Q: What is the target, and where is its site?

A: It is a Methylocaldum protein annotated as an acyl-CoA synthetase/AMP-acid ligase, possibly just one domain of it. The modelled site spans strands, a stretch of helix and nearby loops. All structures and binding effects here come from prediction rather than measurement.

Q: The target sequence is: MEAHFTVSPEHPALPGHFPGNPVVPGVVILDEIVRLWLEAHPDVRLAGIPAAKFLSVLRPGETCRLRFDATGENSVKFECFSGDRRIAQGRLLFNLIAS

The starting binder is this nanobody: QVQLVESGGGLVQAGGSLRLSCAASGNTFILADAGWYRQTPGSQRELVATIDAIDFDEAGNTNYVDSVKGRFTISGDNAKNTVYLQMSSLKPEDTAVYYCNLKLWDLYTNREYSYWGQGTQVTVSS

Structure prediction before any mutation:
């Protein structure tokens, strides 16, 4: 599964992070990843984010291309790229919502 | 504030097995990497094994010092925030204090920090 997102230069998390050199915080990147996964999979809920690495800086206005790869019954790996730069990688854990 | 607790050490005869555990507790955190190191008195701490925290339940991103390859296996459980070292075919030269090491992310600064446990003694008798 592939998706993408862009963080607005006006995002409220950017002031103070860092003045004169805005950088998207890791928590904002993870929020976008989780949102996109849950939008595509309305039958699950997030159980956790056990591991992640942030490999390059994501700047406001850059598009992050997001790839998901299922690794088990309740687990998915993600990778984010901006052009050829790997931005982040990690894992999500989820549970099925009871019917 | 993160706390790491190693367990599973002890005295074992040569050829025996032990399983070390390292459980992480404290504030909310995201793991980046994990590893086991060992140290004998008068020596520097030596790498034993590392594992990429993203791949805890998959074969792949592990690394071992040559002296333990084929005898030790590092693994982990993301749901329990626990890293393991399965030690088999133990030799007297494996006698050391074993330390776990976790690398964690601070999501605001996007910086990686390294944390160490207090260590657990492993003693292998002939």
């Amino acid at each position: 599964m592939e998706a993408h997102f862009t963080v607005s230069p006006e995002h409220p998390a950017l002031p103070g992070h860092f003045p004169g050199n805005p950088v998207v915080p890791g928590v904002v990147i993870l929020d976008e990843i989780v949102r996109l996964w849950l939008e595509a999979h309305p039958d699950v809920r997030l159980a956790g984010i056990p591991a992640a690495k942030f490999l390059s800086v994501l700047r406001p206005g850059e598009t992050c291309r997001l790839r998901f790869d299922a690794t088990g019954e309740n687990s998915v790996k993600f990778e984010c790229f901006s052009g050829d730069r790997r931005i982040a990688q990690g894992r999500l854990l989820f549970n099925l919502i009871a019917s | 504030q993160v706390q790491l607790v190693e367990s599973g050490g002890g005295l074992v005869q040569a050829g025996g097995s032990l399983r070390l555990s390292c459980a992480a507790s404290g504030n909310t955190f995201i793991l980046a990497d994990a590893g086991w190191y060992r140290q004998t008195p008068g020596s520097q701490r030596e790498l034993v094994a590392t594992i990429d925290a993203i791949d805890f339940d998959e074969a792949g991103n592990t690394n071992y010092v040559d002296s333990v390859k084929g005898r030790f296996t590092i693994s982990g459980d993301n749901a329990k925030n626990t890293v393991y070292l399965q030690m088999s075919s133990l030799k007297p030269e494996d006698t050391a204090v074993y330390y776990c090491n976790l690398k964690l992310w601070d999501l605001y600064t996007n910086r990686e920090y390294s944390y160490w446990g207090q260590g657990t003694q492993v003693t292998v008798s002939s």

How are candidates compared?

A: Each is made from the best design so far, called the reference, and judged against it. Numbering runs sequentially along each chain, with no antibody scheme, and edits always belong to the binder.

Q: What does D52Y in CDR2 do?

A: Predicted affinity falls, so the starting design remains the reference. A small acid becomes a large aromatic residue, but neither design has a reliable pose, so contacts cannot explain the drop.

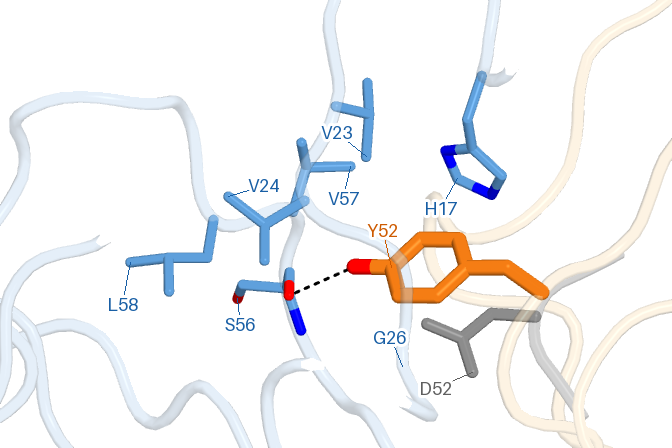
D52Y, with the old binder laid onto the new pose, shows the old side chain in gray, the new in orange, and target residues including H17, V23 and V57 in blue. These views use one predicted model apiece and draw its polar contacts as dashes; the text goes by what most predictions agree on, which may be fewer bonds.

Q: And D33W, in CDR1?

A: This candidate is a poorer predicted binder and is set aside. It also trades an acid for a bulky ring, and its placement is too uncertain to show why that hurts.

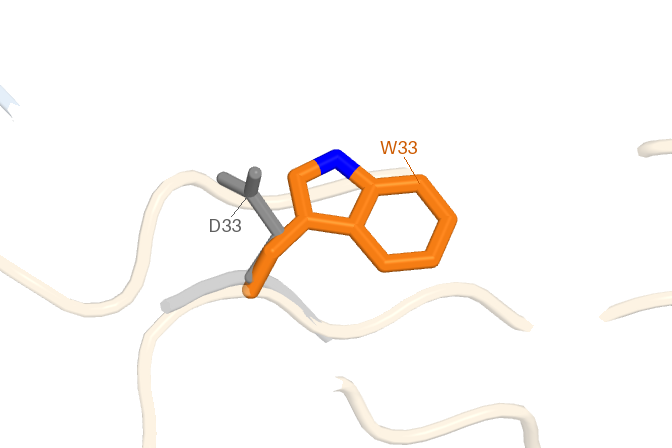
D33W is shown with the old binder laid onto the new pose and no target residue close enough to draw.

Q: What about I30A in CDR1 with D57Q in CDR2?

A: Predicted binding is essentially unchanged, and the reference stays. Trimming a hydrophobic side chain and neutralizing an acid leaves the nanobody still without a settled position on the target.

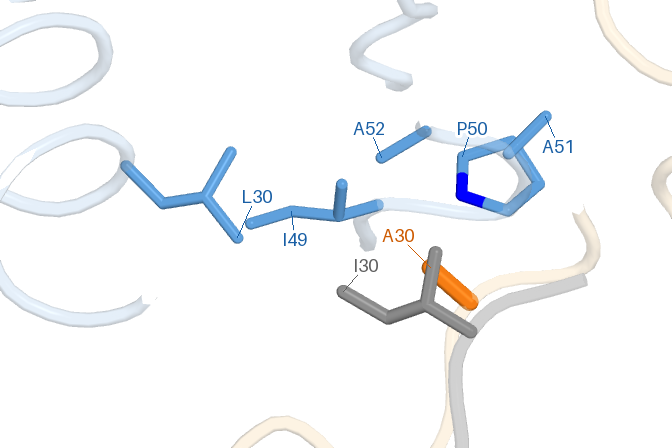
I30A is shown near target L30 and I49 through A52.

Q: What happens with N110D in CDR3?

A: Predicted affinity rises, making this the reference. Where no dependable pose existed, binder D110 now hydrogen-bonds to target H17 and the backbone of G26, and rests against P25. Aspartate is about the size of asparagine but offers a charged pair of accepting oxygens, which plausibly suits a histidine and a backbone NH.

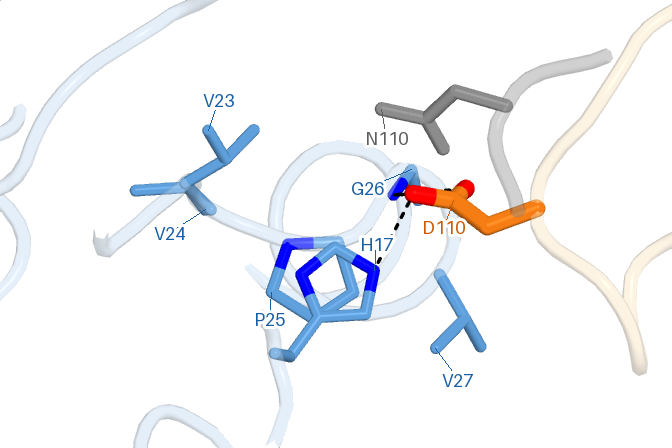
N110D is shown with target H17 and V23 through V27.

Q: How does D33L in CDR1 fare with W105S in CDR3?

A: It is expected to be a far weaker binder. In the reference, binder D33 forms a salt bridge with target K53, and binder W105 lies against target F54. The candidate has no reliable pose. Leucine lacks the charge and serine lacks the broad ring, so either loss could be responsible.

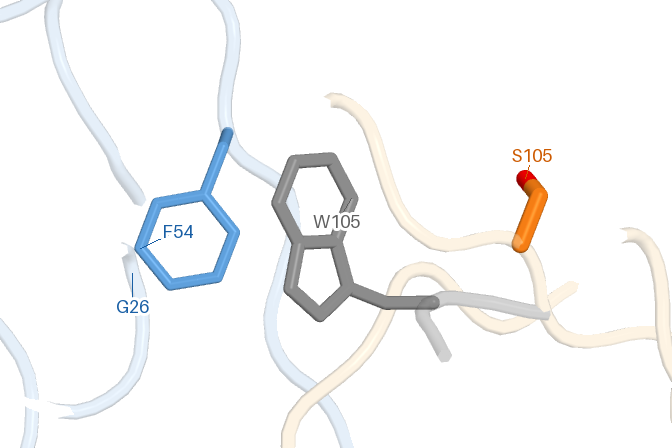
W105S is shown beside target G26 and F54.

Q: And D33Y alone?

A: Predicted binding is greatly reduced, and D33 stays. Tyrosine cannot reproduce the salt bridge to target K53, and the pose becomes uncertain. Together with D33W, this suggests that the position favors a small acid over an aromatic ring, though the effects of charge and size are not separated.

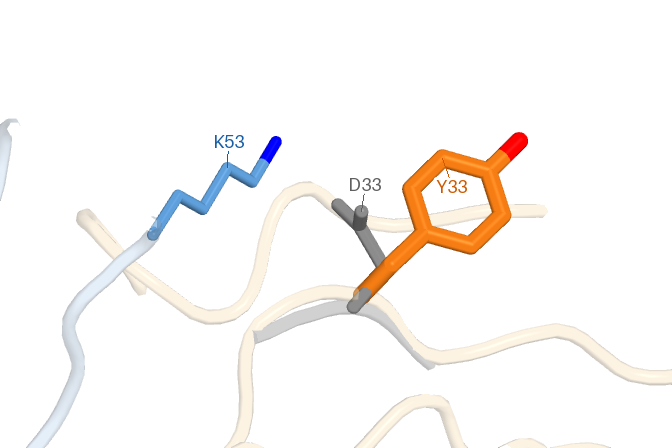
D33Y is shown near target K53, with the variant laid onto the earlier design's pose.

Q: What do L31K and A32V do in CDR1?

A: Predicted affinity rises sharply, and both edits enter the reference. Binder L31 makes a backbone-to-backbone hydrogen bond with target A52; K31 keeps it and adds hydrogen bonding to the backbone of target P50. Binder A32 only grazes target A52 and K53, whereas the larger V32 packs against K53. Elsewhere, binder I54 loses contact with target A51. A closer fit of CDR1 along the strand probably outweighs that loss, but neither edit can be credited alone.

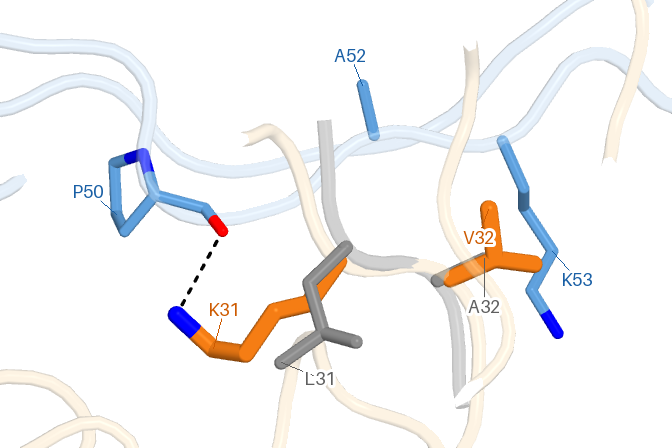
L31K and A32V are shown with target P50, A52 and K53.

Q: What about D52Y in CDR2 with D110E in CDR3?

A: The pair makes a much poorer predicted binder and is dropped. Binder D52 forms a salt bridge with target K53 and a hydrogen bond with Q89, while binder D110 engages target H17, P25 and G26. The candidate cannot be placed reliably. Tyrosine removes a charge, and glutamate may reach too far for the snug arrangement around H17.

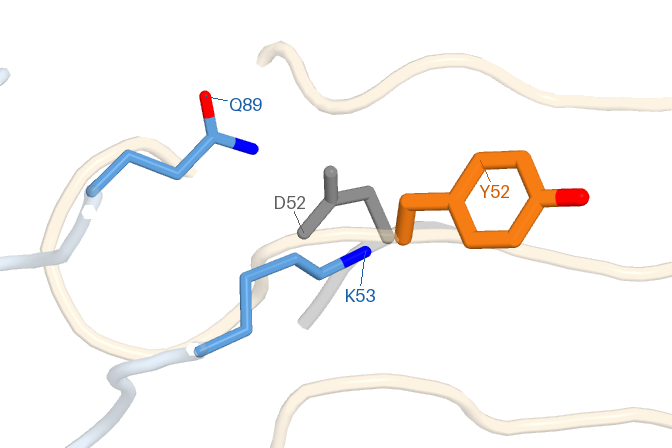
D52Y is shown near target K53 and Q89, with the variant laid onto the earlier design's pose.

Q: And V32W in CDR1 with D52E?

A: Predicted affinity falls steeply, leaving the reference as it is. Binder V32 and D52 both contact target K53, and no convincing pose survives their replacement. Glutamate preserves the charge, so crowding by tryptophan or a misplaced carboxylate is a reasonable suspicion.

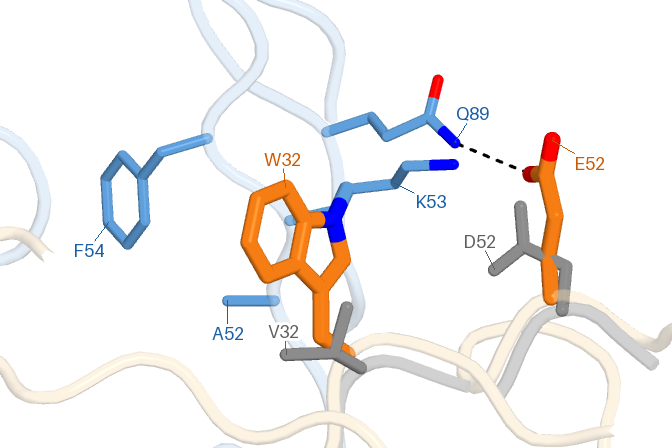
V32W and D52E are shown with target A52, K53, F54 and Q89.

Q: How does K31L in CDR1 do with S114D in CDR3?

A: It is expected to be a weaker binder, so K31 is retained. Leucine keeps the backbone bond with target A52 but loses the bonds to P50, although binder I54 gains packing against target A51 and K53. Binder position 114 has no consistent target contact with either side chain. That points toward the lost P50 bonds, without excluding an effect of the added acid.

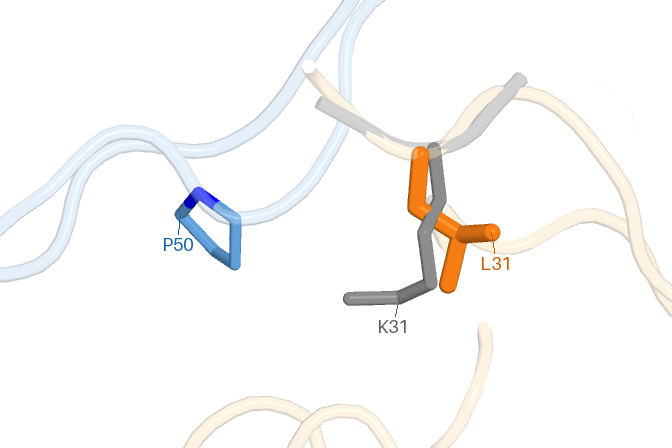
K31L is shown beside target P50.

Q: What follows from I30G in CDR1 and E112G in CDR3?

A: Predicted binding is sharply reduced, and neither edit is kept. Binder I30 sits against target I49, A51 and A52, while binder E112 only brushes target K53. With glycines, the pose is unresolved. Lost hydrophobic packing, lost charge and more flexible loops could all contribute.

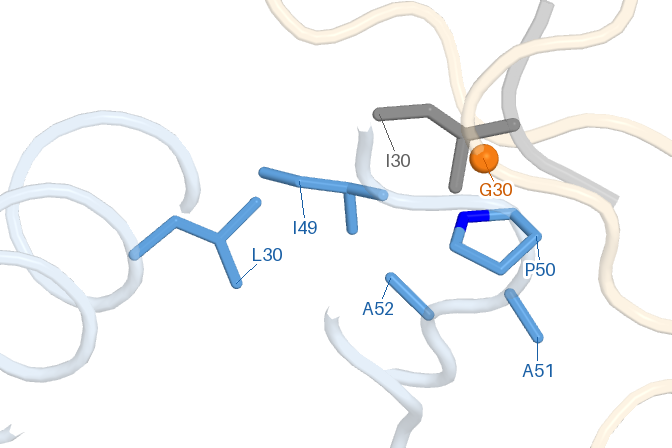
I30G is shown with target L30 and I49 through A52.

Q: What about K31N in CDR1 with I54G in CDR2?

A: This is a far poorer predicted binder, and the reference holds. Binder K31 bonds with target P50 and A52. Binder I54 packs against target K77, Q89 and G90, and its backbone hydrogen-bonds to R91. The candidate has no trustworthy pose. Backbone bonds remain chemically possible, so the edits may disturb the loop shapes that present them.

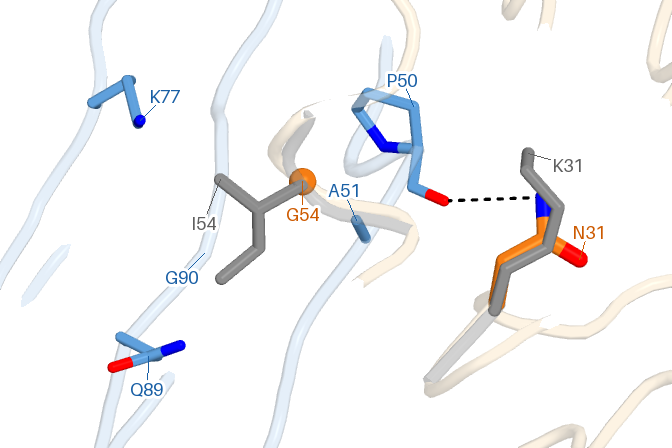
I54G and K31N are shown with target P50, A51, K77, Q89 and G90.

Q: And I54A with E58D, both in CDR2?

A: Predicted binding is improved, and this candidate becomes the reference. Binder A54 keeps the packing on target G90 and the backbone bond to R91, but gives up contact with K77 and Q89. Binder E58 forms salt bridges with target K77 and R91; the shorter D58 pairs only with R91. These reduced contacts do not explain the gain, though smaller side chains might let the loop settle more comfortably.

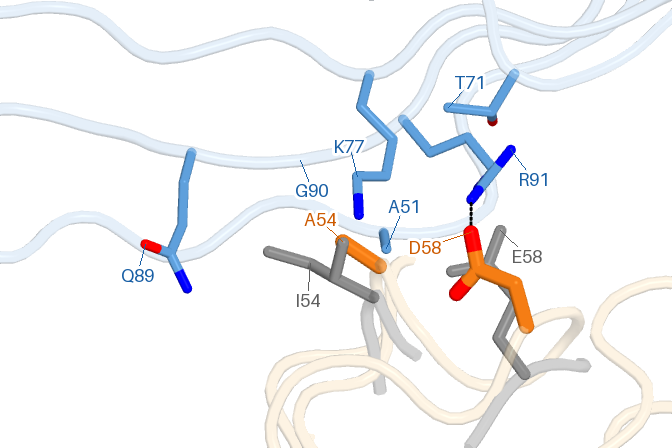
I54A and E58D are shown with target residues including K77, Q89, G90 and R91.

Q: What do F29W in CDR1 and D110N in CDR3 do?

A: Predicted affinity falls a long way, so both are discarded. Binder F29 skims target I49 and P50, and W29 only skims P50. Binder N110 loses the aspartate's hydrogen bonds to target H17 and G26, leaving a faint contact with G26. This agrees with the earlier gain from N110D alone, although the tryptophan may also cost something.

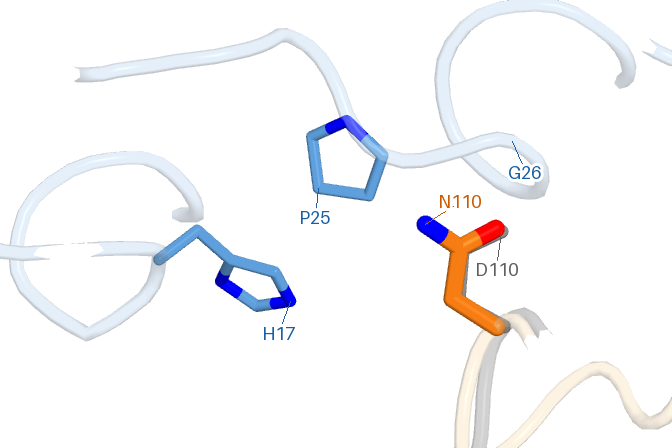
D110N is shown with target H17, P25 and G26.

Q: How about I30L in CDR1 with D110V?

A: The candidate is expected to be a much weaker binder and is not kept. In the reference, binder I30 rests on target A51 and A52, and binder D110 bonds to target H17 and G26. After the edits, placement is uncertain. Valine's side chain cannot form those hydrogen bonds, and leucine's different branching may fit the strand less well.

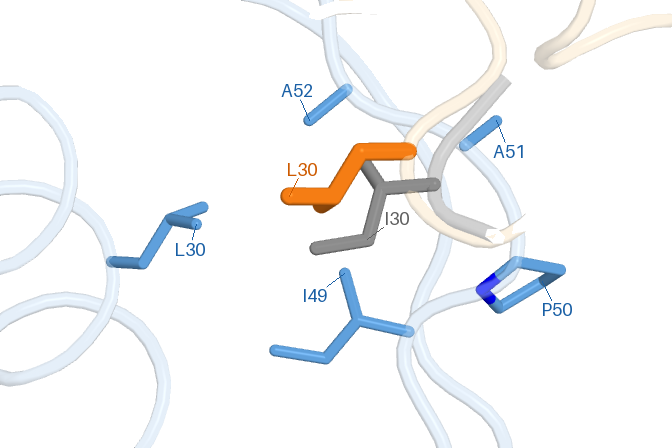
Binder edit I30L is shown near the target's own L30 and I49 through A52.

Q: What happens with V32W in CDR1 and A54T in CDR2?

A: Predicted binding is heavily reduced, and the reference stands. Binder V32 lies against target K53, while binder A54 meets target G90 and R91; the candidate has no clear pose. Both candidates containing W32 fare badly, suggesting too much bulk there, but each carries another edit. Size alone is a weak explanation for threonine, since position 54 also accommodates isoleucine.

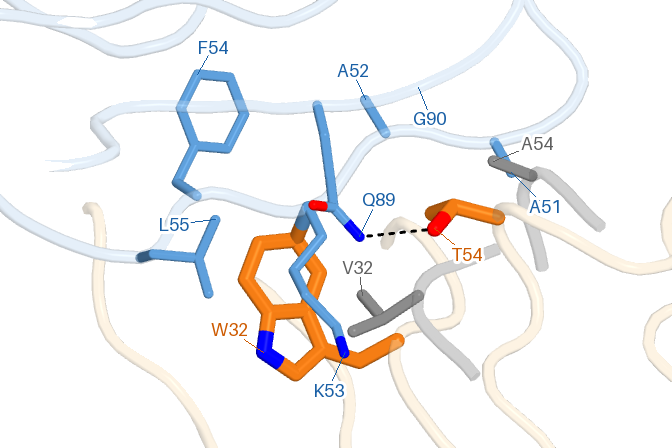
A54T and V32W are shown with target A51 through L55, Q89 and G90.

Q: And V32Q in CDR1 with L107Y in CDR3?

A: Predicted affinity falls, so neither is carried forward. Binder Q32 still packs against target K53. Binder Y107 keeps leucine's contact with target V27, reaches target L30 and hydrogen-bonds to target D31. However, binder D110 loses its bonds to target H17 and G26. The larger ring may shift CDR3, gaining local contacts at the expense of more valuable ones.

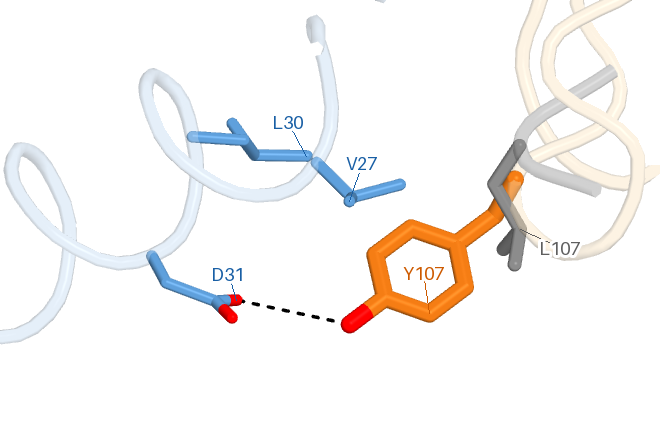
L107Y is shown beside target V27, L30 and D31.

Q: What about I30L in CDR1 with L107H in CDR3?

A: It is a much poorer predicted binder and is set aside. Binder residue 30 trades packing on target A51 and A52 for packing on I49 and backbone bonds with I49 and P50. Binder F29 also settles against target I49, but binder K31 loses a hydrogen bond to the target P50 backbone. The more polar H107 scarcely reaches target V27, which leucine covers. Either a rearranged CDR1 or lost hydrophobic contact could account for the drop.

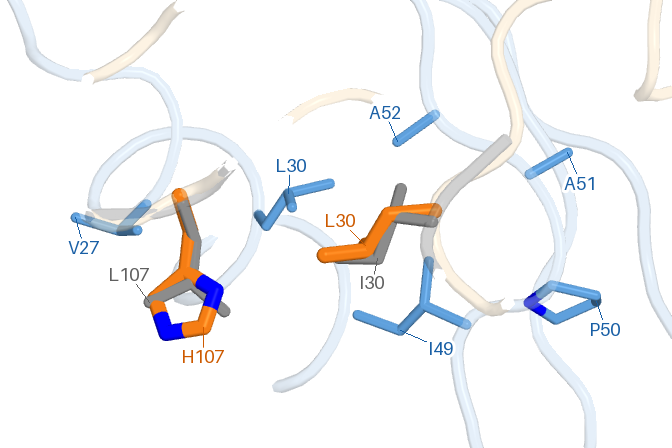
I30L and L107H are shown with target V27, L30 and I49 through A52.

Q: Which design is best overall?

A: The reference carrying L31K, A32V, I54A, E58D and N110D is a far better predicted binder than the start, with moderate confidence in its modelled interface. Its sequence is: QVQLVESGGGLVQAGGSLRLSCAASGNTFIKVDAGWYRQTPGSQRELVATIDAADFDDAGNTNYVDSVKGRFTISGDNAKNTVYLQMSSLKPEDTAVYYCNLKLWDLYTDREYSYWGQGTQVTVSS

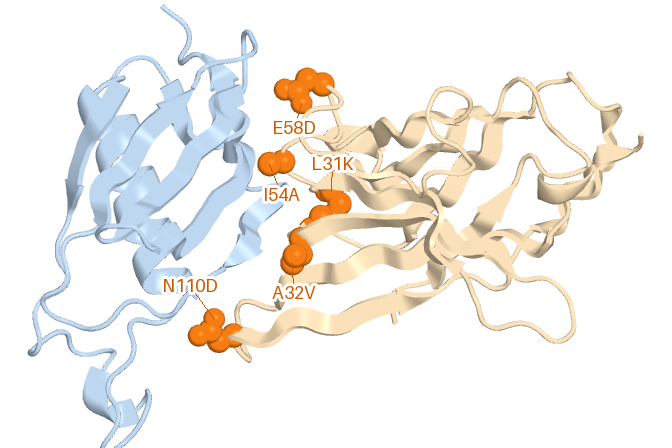
The whole final complex shows the target in pale blue, the binder in pale orange, and side chains that differ from the start as orange spheres.

Q: What does this target want from a binder?

A: The predictions favor short acids facing the target's basic and hydrogen-bonding groups. Binder D110 meets target H17 and the G26 backbone, binder D33 and D52 pair with target K53, and binder D55 and D58 pair with target K77 and R91 respectively. Single edits support aspartate at 33, 52 and 110; position 55 is untested.

They also favor a close fit along the target's P50 to K53 stretch, with branched hydrophobic I30 and V32 flanking the binder's K31, which bonds to the target backbone. Binder framework residue N78 leans on target P50, and a small A54 in the binder suits target G90. Over the helix, they favor hydrophobic cover: binder W105 spans target G26, V27, L30 and F54, and binder L107 rests on target V27. Evidence for these preferences comes from contacts and paired edits, so it is less specific.

The predictions disfavor aromatic replacements for the acids at binder 33 and 52, and candidates that neutralize or lengthen D110, put tryptophan at 32, or put glycine at 30 or 54. Extra contacts do not ensure better predicted binding, particularly when they come at the cost of the hydrogen bonds made by binder K31 and D110.